# Designing a minibinder against ribosomal protein uL18

How does a binder grip a patch of leucines, isoleucine and alanines when lysines and glutamates crowd around it? Nonpolar side chains must fit closely enough to exclude water, while charged groups need either a partner or a path to solvent. That is the problem posed by this mostly helical site on bacterial uL18, a protein of the large ribosomal subunit.

Target sequence: MKKQEEKRLRLVVFRSNKYISAQIVDDEKQLTLVGVSEKDLAKNKEKATKSARAALVGEILAAKALKKGLKKIRFDRRGYRYHGRIKALAEAARKGGLDF

Starting minibinder, 89 residues: SNREIRRIILSARNTIRRARRQGDRDLRRLYRNGLRVLLRELRKDPEFEELVDLIYDVLDEEPAHAEGPEELEEYQREIAEDEADAAQQ

The two are predicted to dock like this:
């Protein structure tokens, strides 16, 4: 087994029945470097699909991360299956320029 | 890098344009809200002035008031907020 030194920045996903959010954390320093919550992007009356909202979370997270010069991350789906909203967020973040 | 962030903004523009063509008002509003969140983040740092201008250009491509009364109220609030912010620059 080999360890990779470049795995310290982690994109962590938090999903509830209503909302999804994500953060990039530095595990060594125990700091959240950037974060985006669906609640900040979609108002109560929005009827866009859950996948569209998740994709936007990923896109905005990527933009905020790139503003801080963060690009290489490790995706942490936190035990969720890689499909649906989790996949939409991750693929949008990768398309936005995050490397994982 | 500014180039990568620019691509994200332009991708959002394409999504907004597609949502308009398809009559998907909810998707259009979602992405416009996303761009405003990004705008407020980028506005904090003069280094990103060009990207801020790009977001304003994207948001100005379509009048929100053509969508209906709720959109008109939101548009008027956005204009007032932007004018107040500009007055502080």
């Amino acid at each position: 087994m080999k360890k990779q030194e470049e795995k310290r920045l982690r994109l962590v996903v938090f999903r509830s029945n209503k909302y999804i959010s994500a953060q990039i954390v530095d595990d060594e320093k125990q700091l959240t470097l950037v974060g985006v919550s669906e609640k900040d992007l979609a108002k109560n009356k929005e009827k866009a699909t859950k996948s569209a909202r998740a994709a936007l979370v990923g896109e905005i997270l990527a933009a905020k991360a790139l503003k801080k010069g963060l690009k290489k991350i490790r995706f942490d789906r936190r035990g969720y299956r890689y499909h649906g909203r989790i996949k939409a967020l991750a693929e949008a973040a990768r398309k936005g320029g995050l490397d994982f | 890098s500014n180039r990568e962030i620019r691509r994200i903004i332009l991708s959002a523009r394409n999504t907004i344009r597609r949502a308009r063509r398809q009559g998907d008002r909810d998707l259009r509003r979602l992405y416009r809200n996303g761009l405003r969140v990004l705008l407020r983040e980028l506005r904090k740092d003069p280094e990103f002035e060009e990207l801020v201008d790009l977001i304003y250009d994207v948001l100005d491509e379509e009048p929100a008031h053509a969508e209906g009364p709720e959109e008109l109220e939101e548009y008027q609030r956005e204009i007032a907020e932007d004018e107040a912010d500009a007055a502080q620059q």

Every structure and binding outcome here is a computed prediction, and none comes from an experiment.

At the start, the binder's first helix lays E4, I5 and I8 against the target around A62, A63, L66 and K67. Its second helix runs from D26, beside the target loop bearing E46, to E41 and L42, beside target K67. Each design makes its substitutions in the running best and is compared with it.

## N33R

Hypothetically, would N33R make this binder worse at binding the target, or better?

Prediction: Worse. Binder N33, on the second helix, hydrogen-bonds to target E46. Arginine might seem a natural partner for a glutamate, yet the variant cannot be placed reliably on the target. Perhaps the short amide suits a spacing that arginine overshoots.

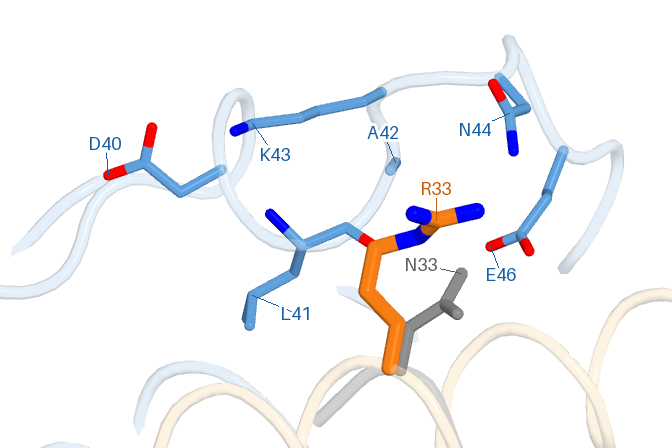
N33R near target L41, K43 and E46, with the old side chain gray, the new one orange and target residues blue. Here and below, any dashes link polar atoms that lie close in one sampled model; the text follows the consensus of the predictions, so the two can differ.

## I8P/D26E

Does I8P/D26E retain, exceed or fall short of the binding of the running best?

Prediction: It falls far short. Binder I8 rests against target A62, A63 and G96, while binder D26 lies against target K47 and A48. No convincing complex emerges for the variant. Proline lacks the backbone NH a helix needs and is a plausible culprit, but the two substitutions are not separated.

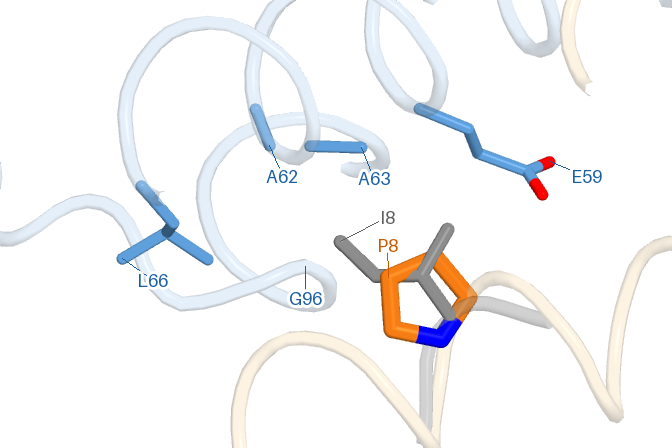
I8P laid onto the earlier design's pose, beside target A62, A63 and G96.

## L30Y/Y31G

Does L30Y/Y31G improve binding to the target?

Prediction: No, it makes binding much worse. On the second helix, L30 nestles among target A42, A48, A52, R53 and L56, and binder Y31 covers target L56 and hydrogen-bonds to E59. The variant's placement is uncertain. Tyrosine may crowd the leucine's niche, while glycine removes a side chain and tends to loosen a helix.

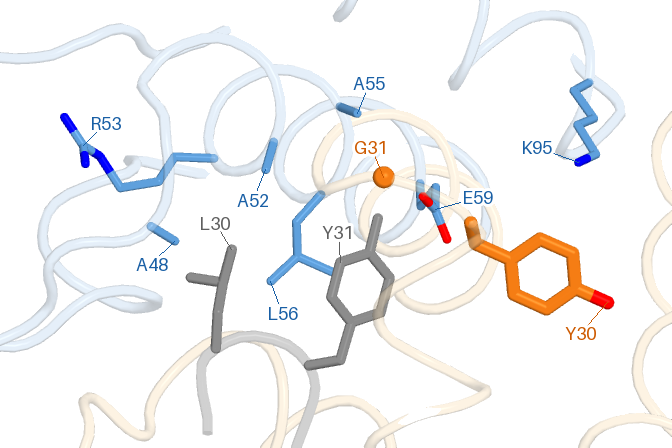
L30Y/Y31G laid onto the earlier pose, near target A52, R53, L56 and E59.

## R29P/Y31L

True or false: with R29P/Y31L, the binder no longer binds as well as the running best?

Prediction: True, it binds far less well. Binder R29 only grazes target E46, but proline there could distort the second helix. Leucine at 31 remains nonpolar yet cannot make tyrosine's hydrogen bond to target E59. With no dependable bound structure, either explanation remains open.

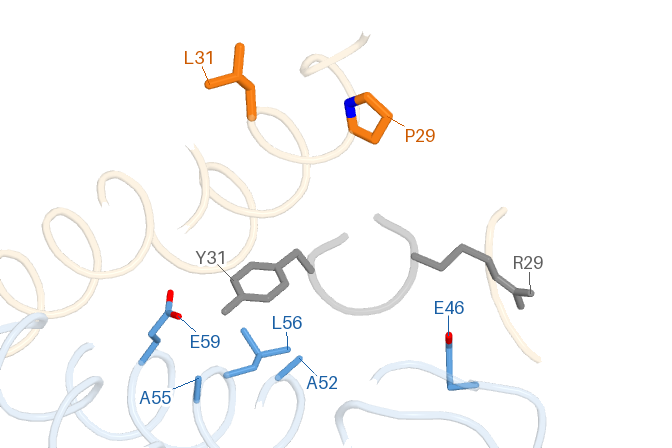
R29P/Y31L laid onto the earlier pose, near target E46, L56 and E59.

## Y31E

Say we engineer Y31E into the binder. Gain, loss or no real change in binding?

Prediction: A large loss. This design isolates position 31, although its new contacts cannot be assigned. Glutamate removes the ring that covers target L56 and would bring negative charge toward target E59. A need for both ring and hydroxyl would also fit the designs carrying glycine and leucine here.

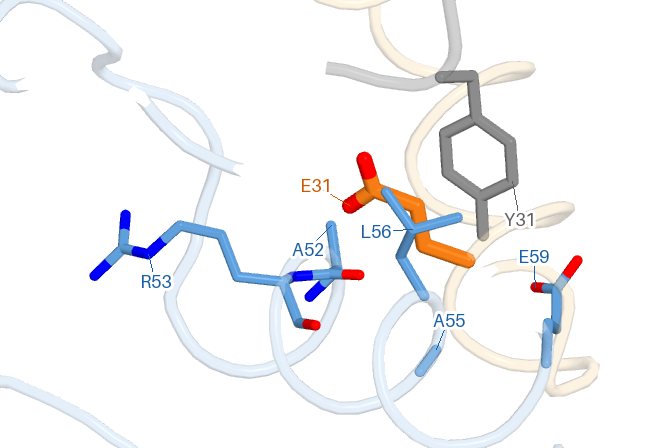
Y31E laid onto the earlier pose, beside target A55, L56 and E59.

## E4D/D26E

Would E4D/D26E be likely to compromise the binder's hold on the target?

Prediction: Yes, it probably would. Binder E4 touches target L66 and forms a salt bridge with K71, while binder D26 sits near the like charge of target E46. Both substitutions keep their charge and alter their reach. The shorter D4 might miss its partner, or the longer E26 might add repulsion, but the modelled complex is too uncertain to tell.

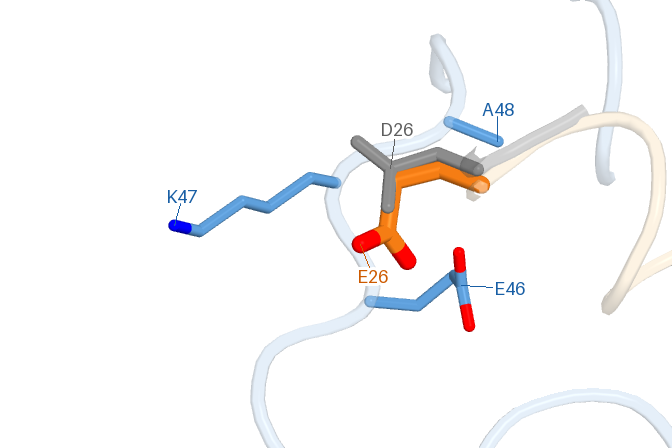
D26E beside target E46, K47 and A48.

## V37I/F48D

Would V37I/F48D make the binder worse at binding, or better?

Prediction: Much worse. V37, on the second helix, meets target L41, and F48, in a binder loop, leans on target K67. The variant finds no clear docking arrangement. Isoleucine's extra carbon may crowd its neighbor, or aspartate may be a poor replacement for a ring against lysine's hydrocarbon stem.

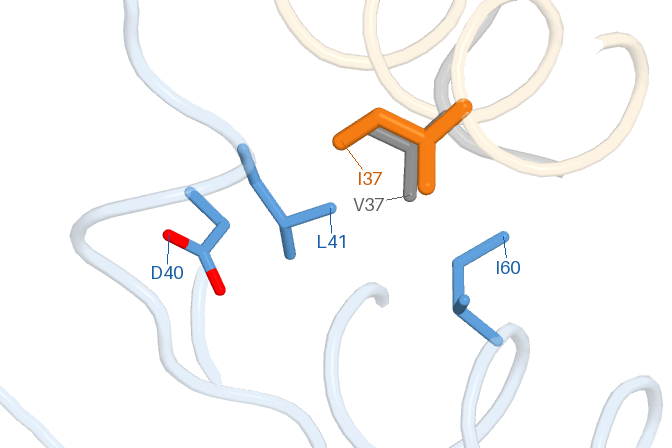
V37I beside target D40, L41 and I60.

## I8N

Does the I8N variant match, exceed or fall short of the running best?

Prediction: It falls short by a wide margin. Isoleucine on the first helix covers target A62, A63 and G96, whose side chains offer no hydrogen bonds. Asparagine gives no trustworthy placement, plausibly because its amide would have to shed water with little in return.

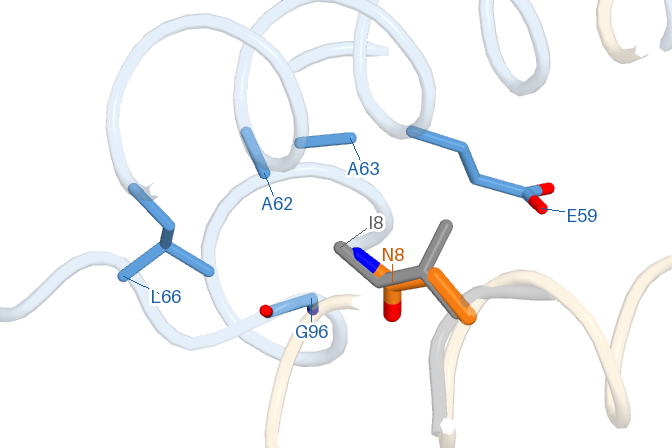
I8N laid onto the earlier pose, near target A62, A63 and G96.

## I16L/A86L

Does I16L/A86L improve binding?

Prediction: Yes. Neither position 16, on the first helix, nor position 86, on the fourth, keeps steady contact with the target before or after. Elsewhere, binder V37 gains contact with target D40. Subtle repacking of the binder is possible, but the contacts do not establish a cause or say which substitution matters. Both are carried forward in the new running best.

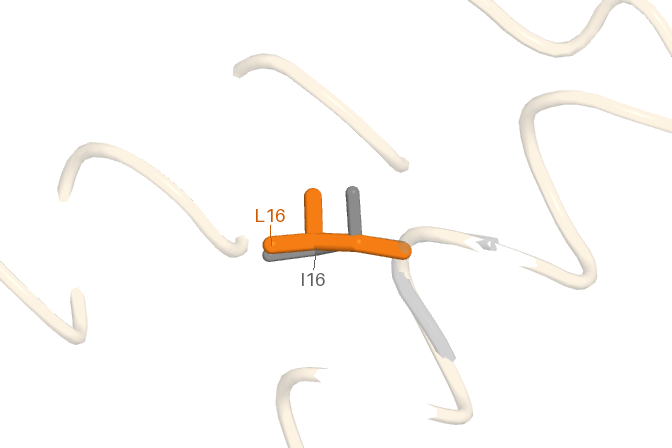
I16L, with no target residue close enough to be drawn.

## N33R/L86A

True or false: N33R/L86A leaves the binder with a weaker hold than the running best?

Prediction: True, and much weaker. In the running best, binder N33 now touches target L41 and hydrogen-bonds to its backbone. This variant replaces that amide and restores alanine at 86, away from the interface, and its bound position is unresolved. The earlier N33R result makes arginine a suspect, so we cannot conclude that L86 is essential.

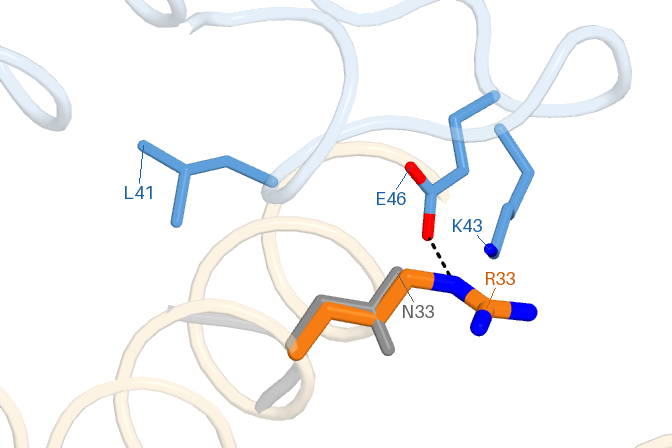
N33R beside target L41, K43 and E46.

## G34E

Suppose we introduce G34E. Gain, loss or no real change?

Prediction: A large loss. Binder G34, on the second helix, just brushes target L41, L56 and I60. Is that spare room? Probably not for glutamate, which would push both bulk and charge toward nonpolar side chains. No reliable complex is obtained to check this.

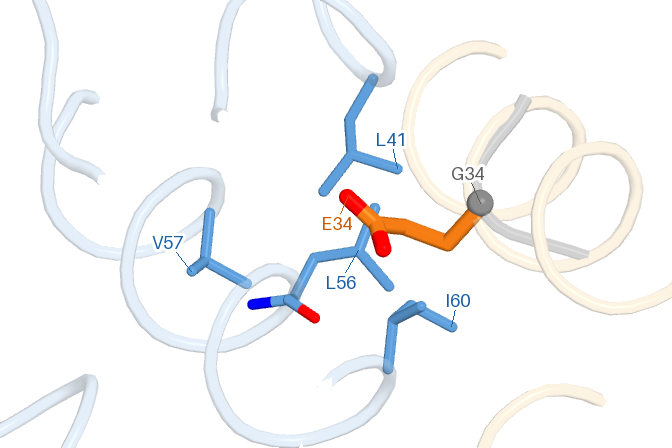
G34E laid onto the earlier pose, facing target L41, L56, V57 and I60.

## L42Y

Is L42Y likely to compromise the hold on the target?

Prediction: Unlikely; the hold should tighten greatly. Leucine at 42, on the second helix, lies against target K67. Tyrosine keeps that contact and adds a hydrogen bond to the backbone of target A63, suggesting that the ring preserves packing while its hydroxyl supplies an anchor.

Elsewhere, binder L38 gains contact with target I60, and E81, on the binder's fourth helix, forms a salt bridge with target K43. These may contribute too. L42Y joins I16L/A86L in the running best.

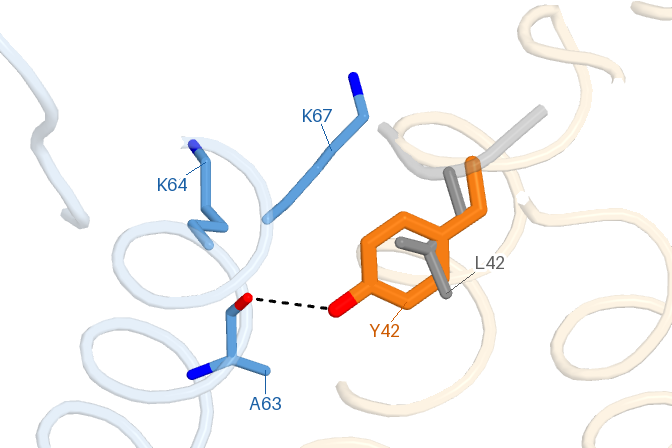
L42Y beside target A63, K64 and K67.

## D26Y

Hypothetically, would D26Y make binding worse or better?

Prediction: Far worse. Removing the negative charge near target E46 sounds helpful. However, aspartate touches target K47 and A48, whereas tyrosine keeps only K47. The salt bridges from binder R29 to target E46 and from binder E81 to target K43, both present in the running best, also vanish. A larger side chain may unsettle the fit along this target loop, consistent with the designs containing D26E.

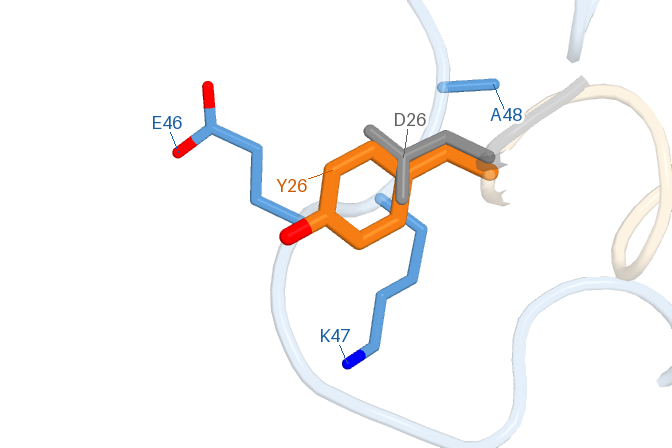
D26Y beside target E46, K47 and A48.

## N33R on the I16L/L42Y/A86L background

With Y42 in place, does N33R retain, exceed or fall short of the binding of the running best?

Prediction: It falls short. Arginine still touches target L41 and reaches K43, but gives up asparagine's hydrogen bond to the L41 backbone. Binder R29 also loses its salt bridge to target E46. Binder V37 gains contact with target I60, and binder D26 escapes the like charge of E46, but these apparently do not compensate.

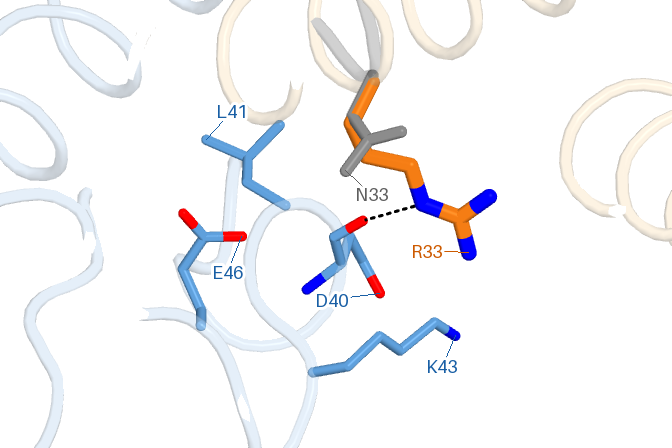
N33R near target D40, L41, K43 and E46.

## L30W

Does L30W strengthen binding to the target?

Prediction: No, it weakens it greatly. Tryptophan keeps most of leucine's neighbors, reaches target E38 and E46, and hydrogen-bonds to the backbone of target A52 and R53. Binder N33 even gains a hydrogen bond to target E46.

So where is the cost? Binder D26 leaves target A48 and E46, binder E81 loses its bridge to target K43, and binder R40 approaches that same positive lysine. The big ring probably forces a poorer overall fit, as tyrosine at 30 may also do.

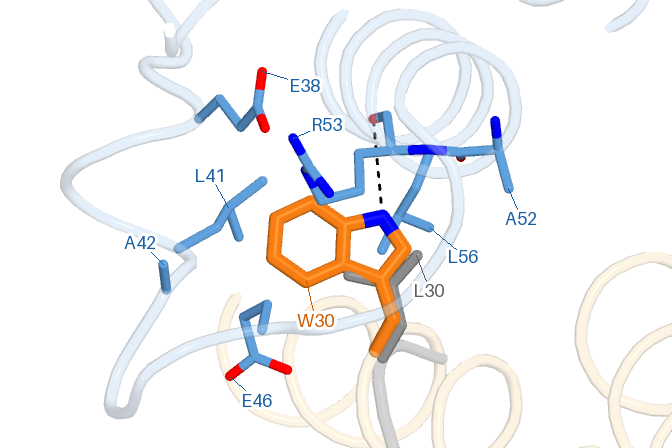
L30W among target E38, L41, E46, A52, R53 and L56.

## N33R/R77E

True or false: with N33R/R77E, binding drops below that of the running best?

Prediction: True, far below. Binder R33 touches target L41 and K43, lacks asparagine's hydrogen bond and brings its positive charge close to K43. The bridge from binder R29 to target E46 disappears again. Position 77, on the fourth helix, has no lasting target contact with either side chain, so any added cost from it would seem indirect.

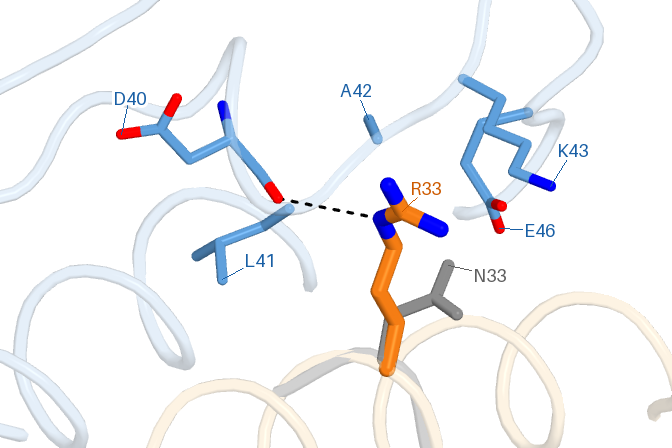
N33R beside target L41, A42, K43 and E46.

## I8Y

Say we put I8Y into the binder. Gain, loss or no real change?

Prediction: A large loss. Binder I8 now fits against target E59, A62, A63 and G96, and with tyrosine the binder has no well-defined seat. The ring is probably too large for this close approach. Together with asparagine and proline, this points to a nonpolar, helix-compatible residue of moderate size.

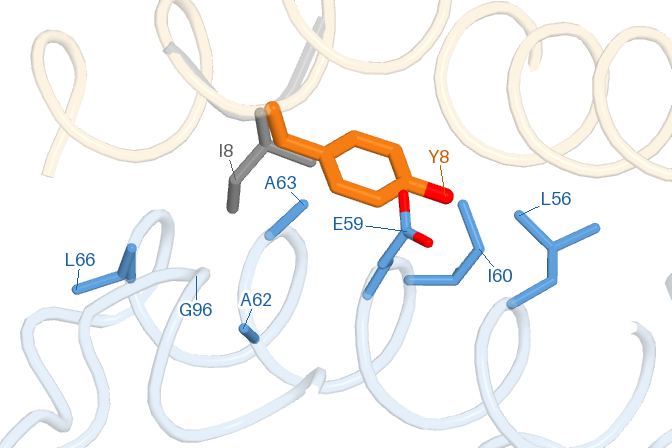
I8Y laid onto the earlier pose, near target E59, A62, A63 and G96.

## N33R/A87Q

Would N33R/A87Q be likely to loosen the binder's hold?

Prediction: Yes, severely. Arginine again touches target L41 without the backbone hydrogen bond and sits near the like charge of target K43, while binder R29 loses target E46. Neither alanine nor glutamine at 87, on the fourth helix, steadily meets the target. The contacts do not settle why this fares worse than N33R alone.

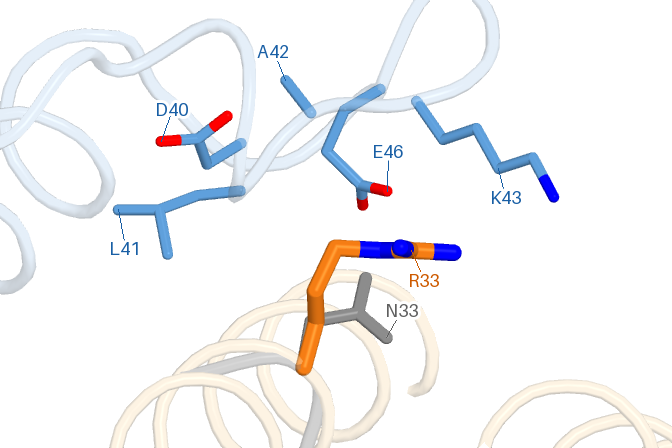
N33R near target D40, L41, K43 and E46.

## H65N

Would H65N make this a worse binder or a better one?

Prediction: Much worse. Position 65, on the third helix, makes no sustained target contact as histidine or asparagine. The salt bridge from binder E81 to target K43 is lost, so H65 may help position the fourth helix, though the contacts hardly explain so large a drop.

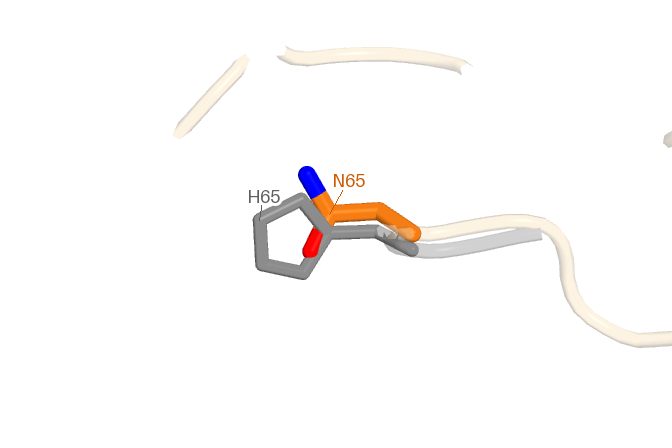
H65N, with no target residue near enough to be drawn.

## The resulting design

The best design overall is I16L/L42Y/A86L. It is predicted to bind far better than the start, and its interface is modelled with confidence.

Final sequence: SNREIRRIILSARNTLRRARRQGDRDLRRLYRNGLRVLLREYRKDPEFEELVDLIYDVLDEEPAHAEGPEELEEYQREIAEDEADLAQQ

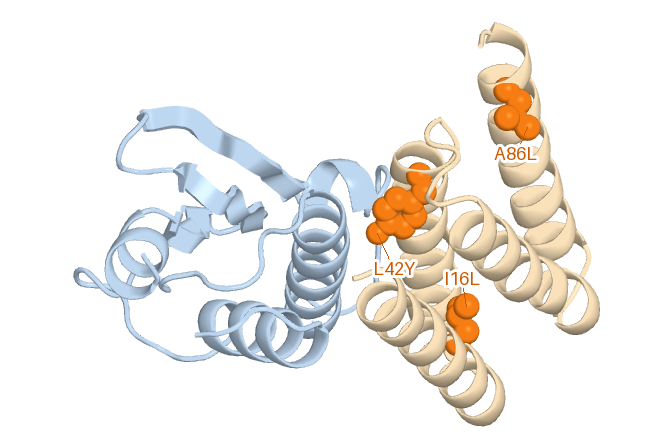
The whole final complex, with the target pale blue, the binder pale orange and the side chains changed by I16L/L42Y/A86L as orange spheres.

## What does this target want from a binder?

The predictions favor nonpolar side chains of moderate size at the center: binder I8 against target A62, A63 and G96, and binder L30 in the niche around target A52 and L56. Binder V37 and L38 extend that surface over target L41, I60 and A63. Tyrosine is favored where it can both pack and hydrogen-bond, with binder Y31 reaching target E59 and binder Y42 reaching the backbone of target A63.

Around the rim, the predictions favor short polar residues at binder positions 26 and 33, aspartate and asparagine respectively. The best model pairs binder E4, R29, E41 and E81 with target K71, E46, K67 and K43, in that order, while binder I5, Y42 and F48 gather around target K67. Several of these positions are never varied alone, so their individual worth is uncertain.

The predictions argue against large rings at binder positions 8, 26 and 30, a polar amide at 8, glutamate at 31 or 34, arginine at 33 and, probably, proline in the contacting helices. They also favor keeping H65 and the L16/L86 pair, since residues with no steady target contact can still change the expected binding.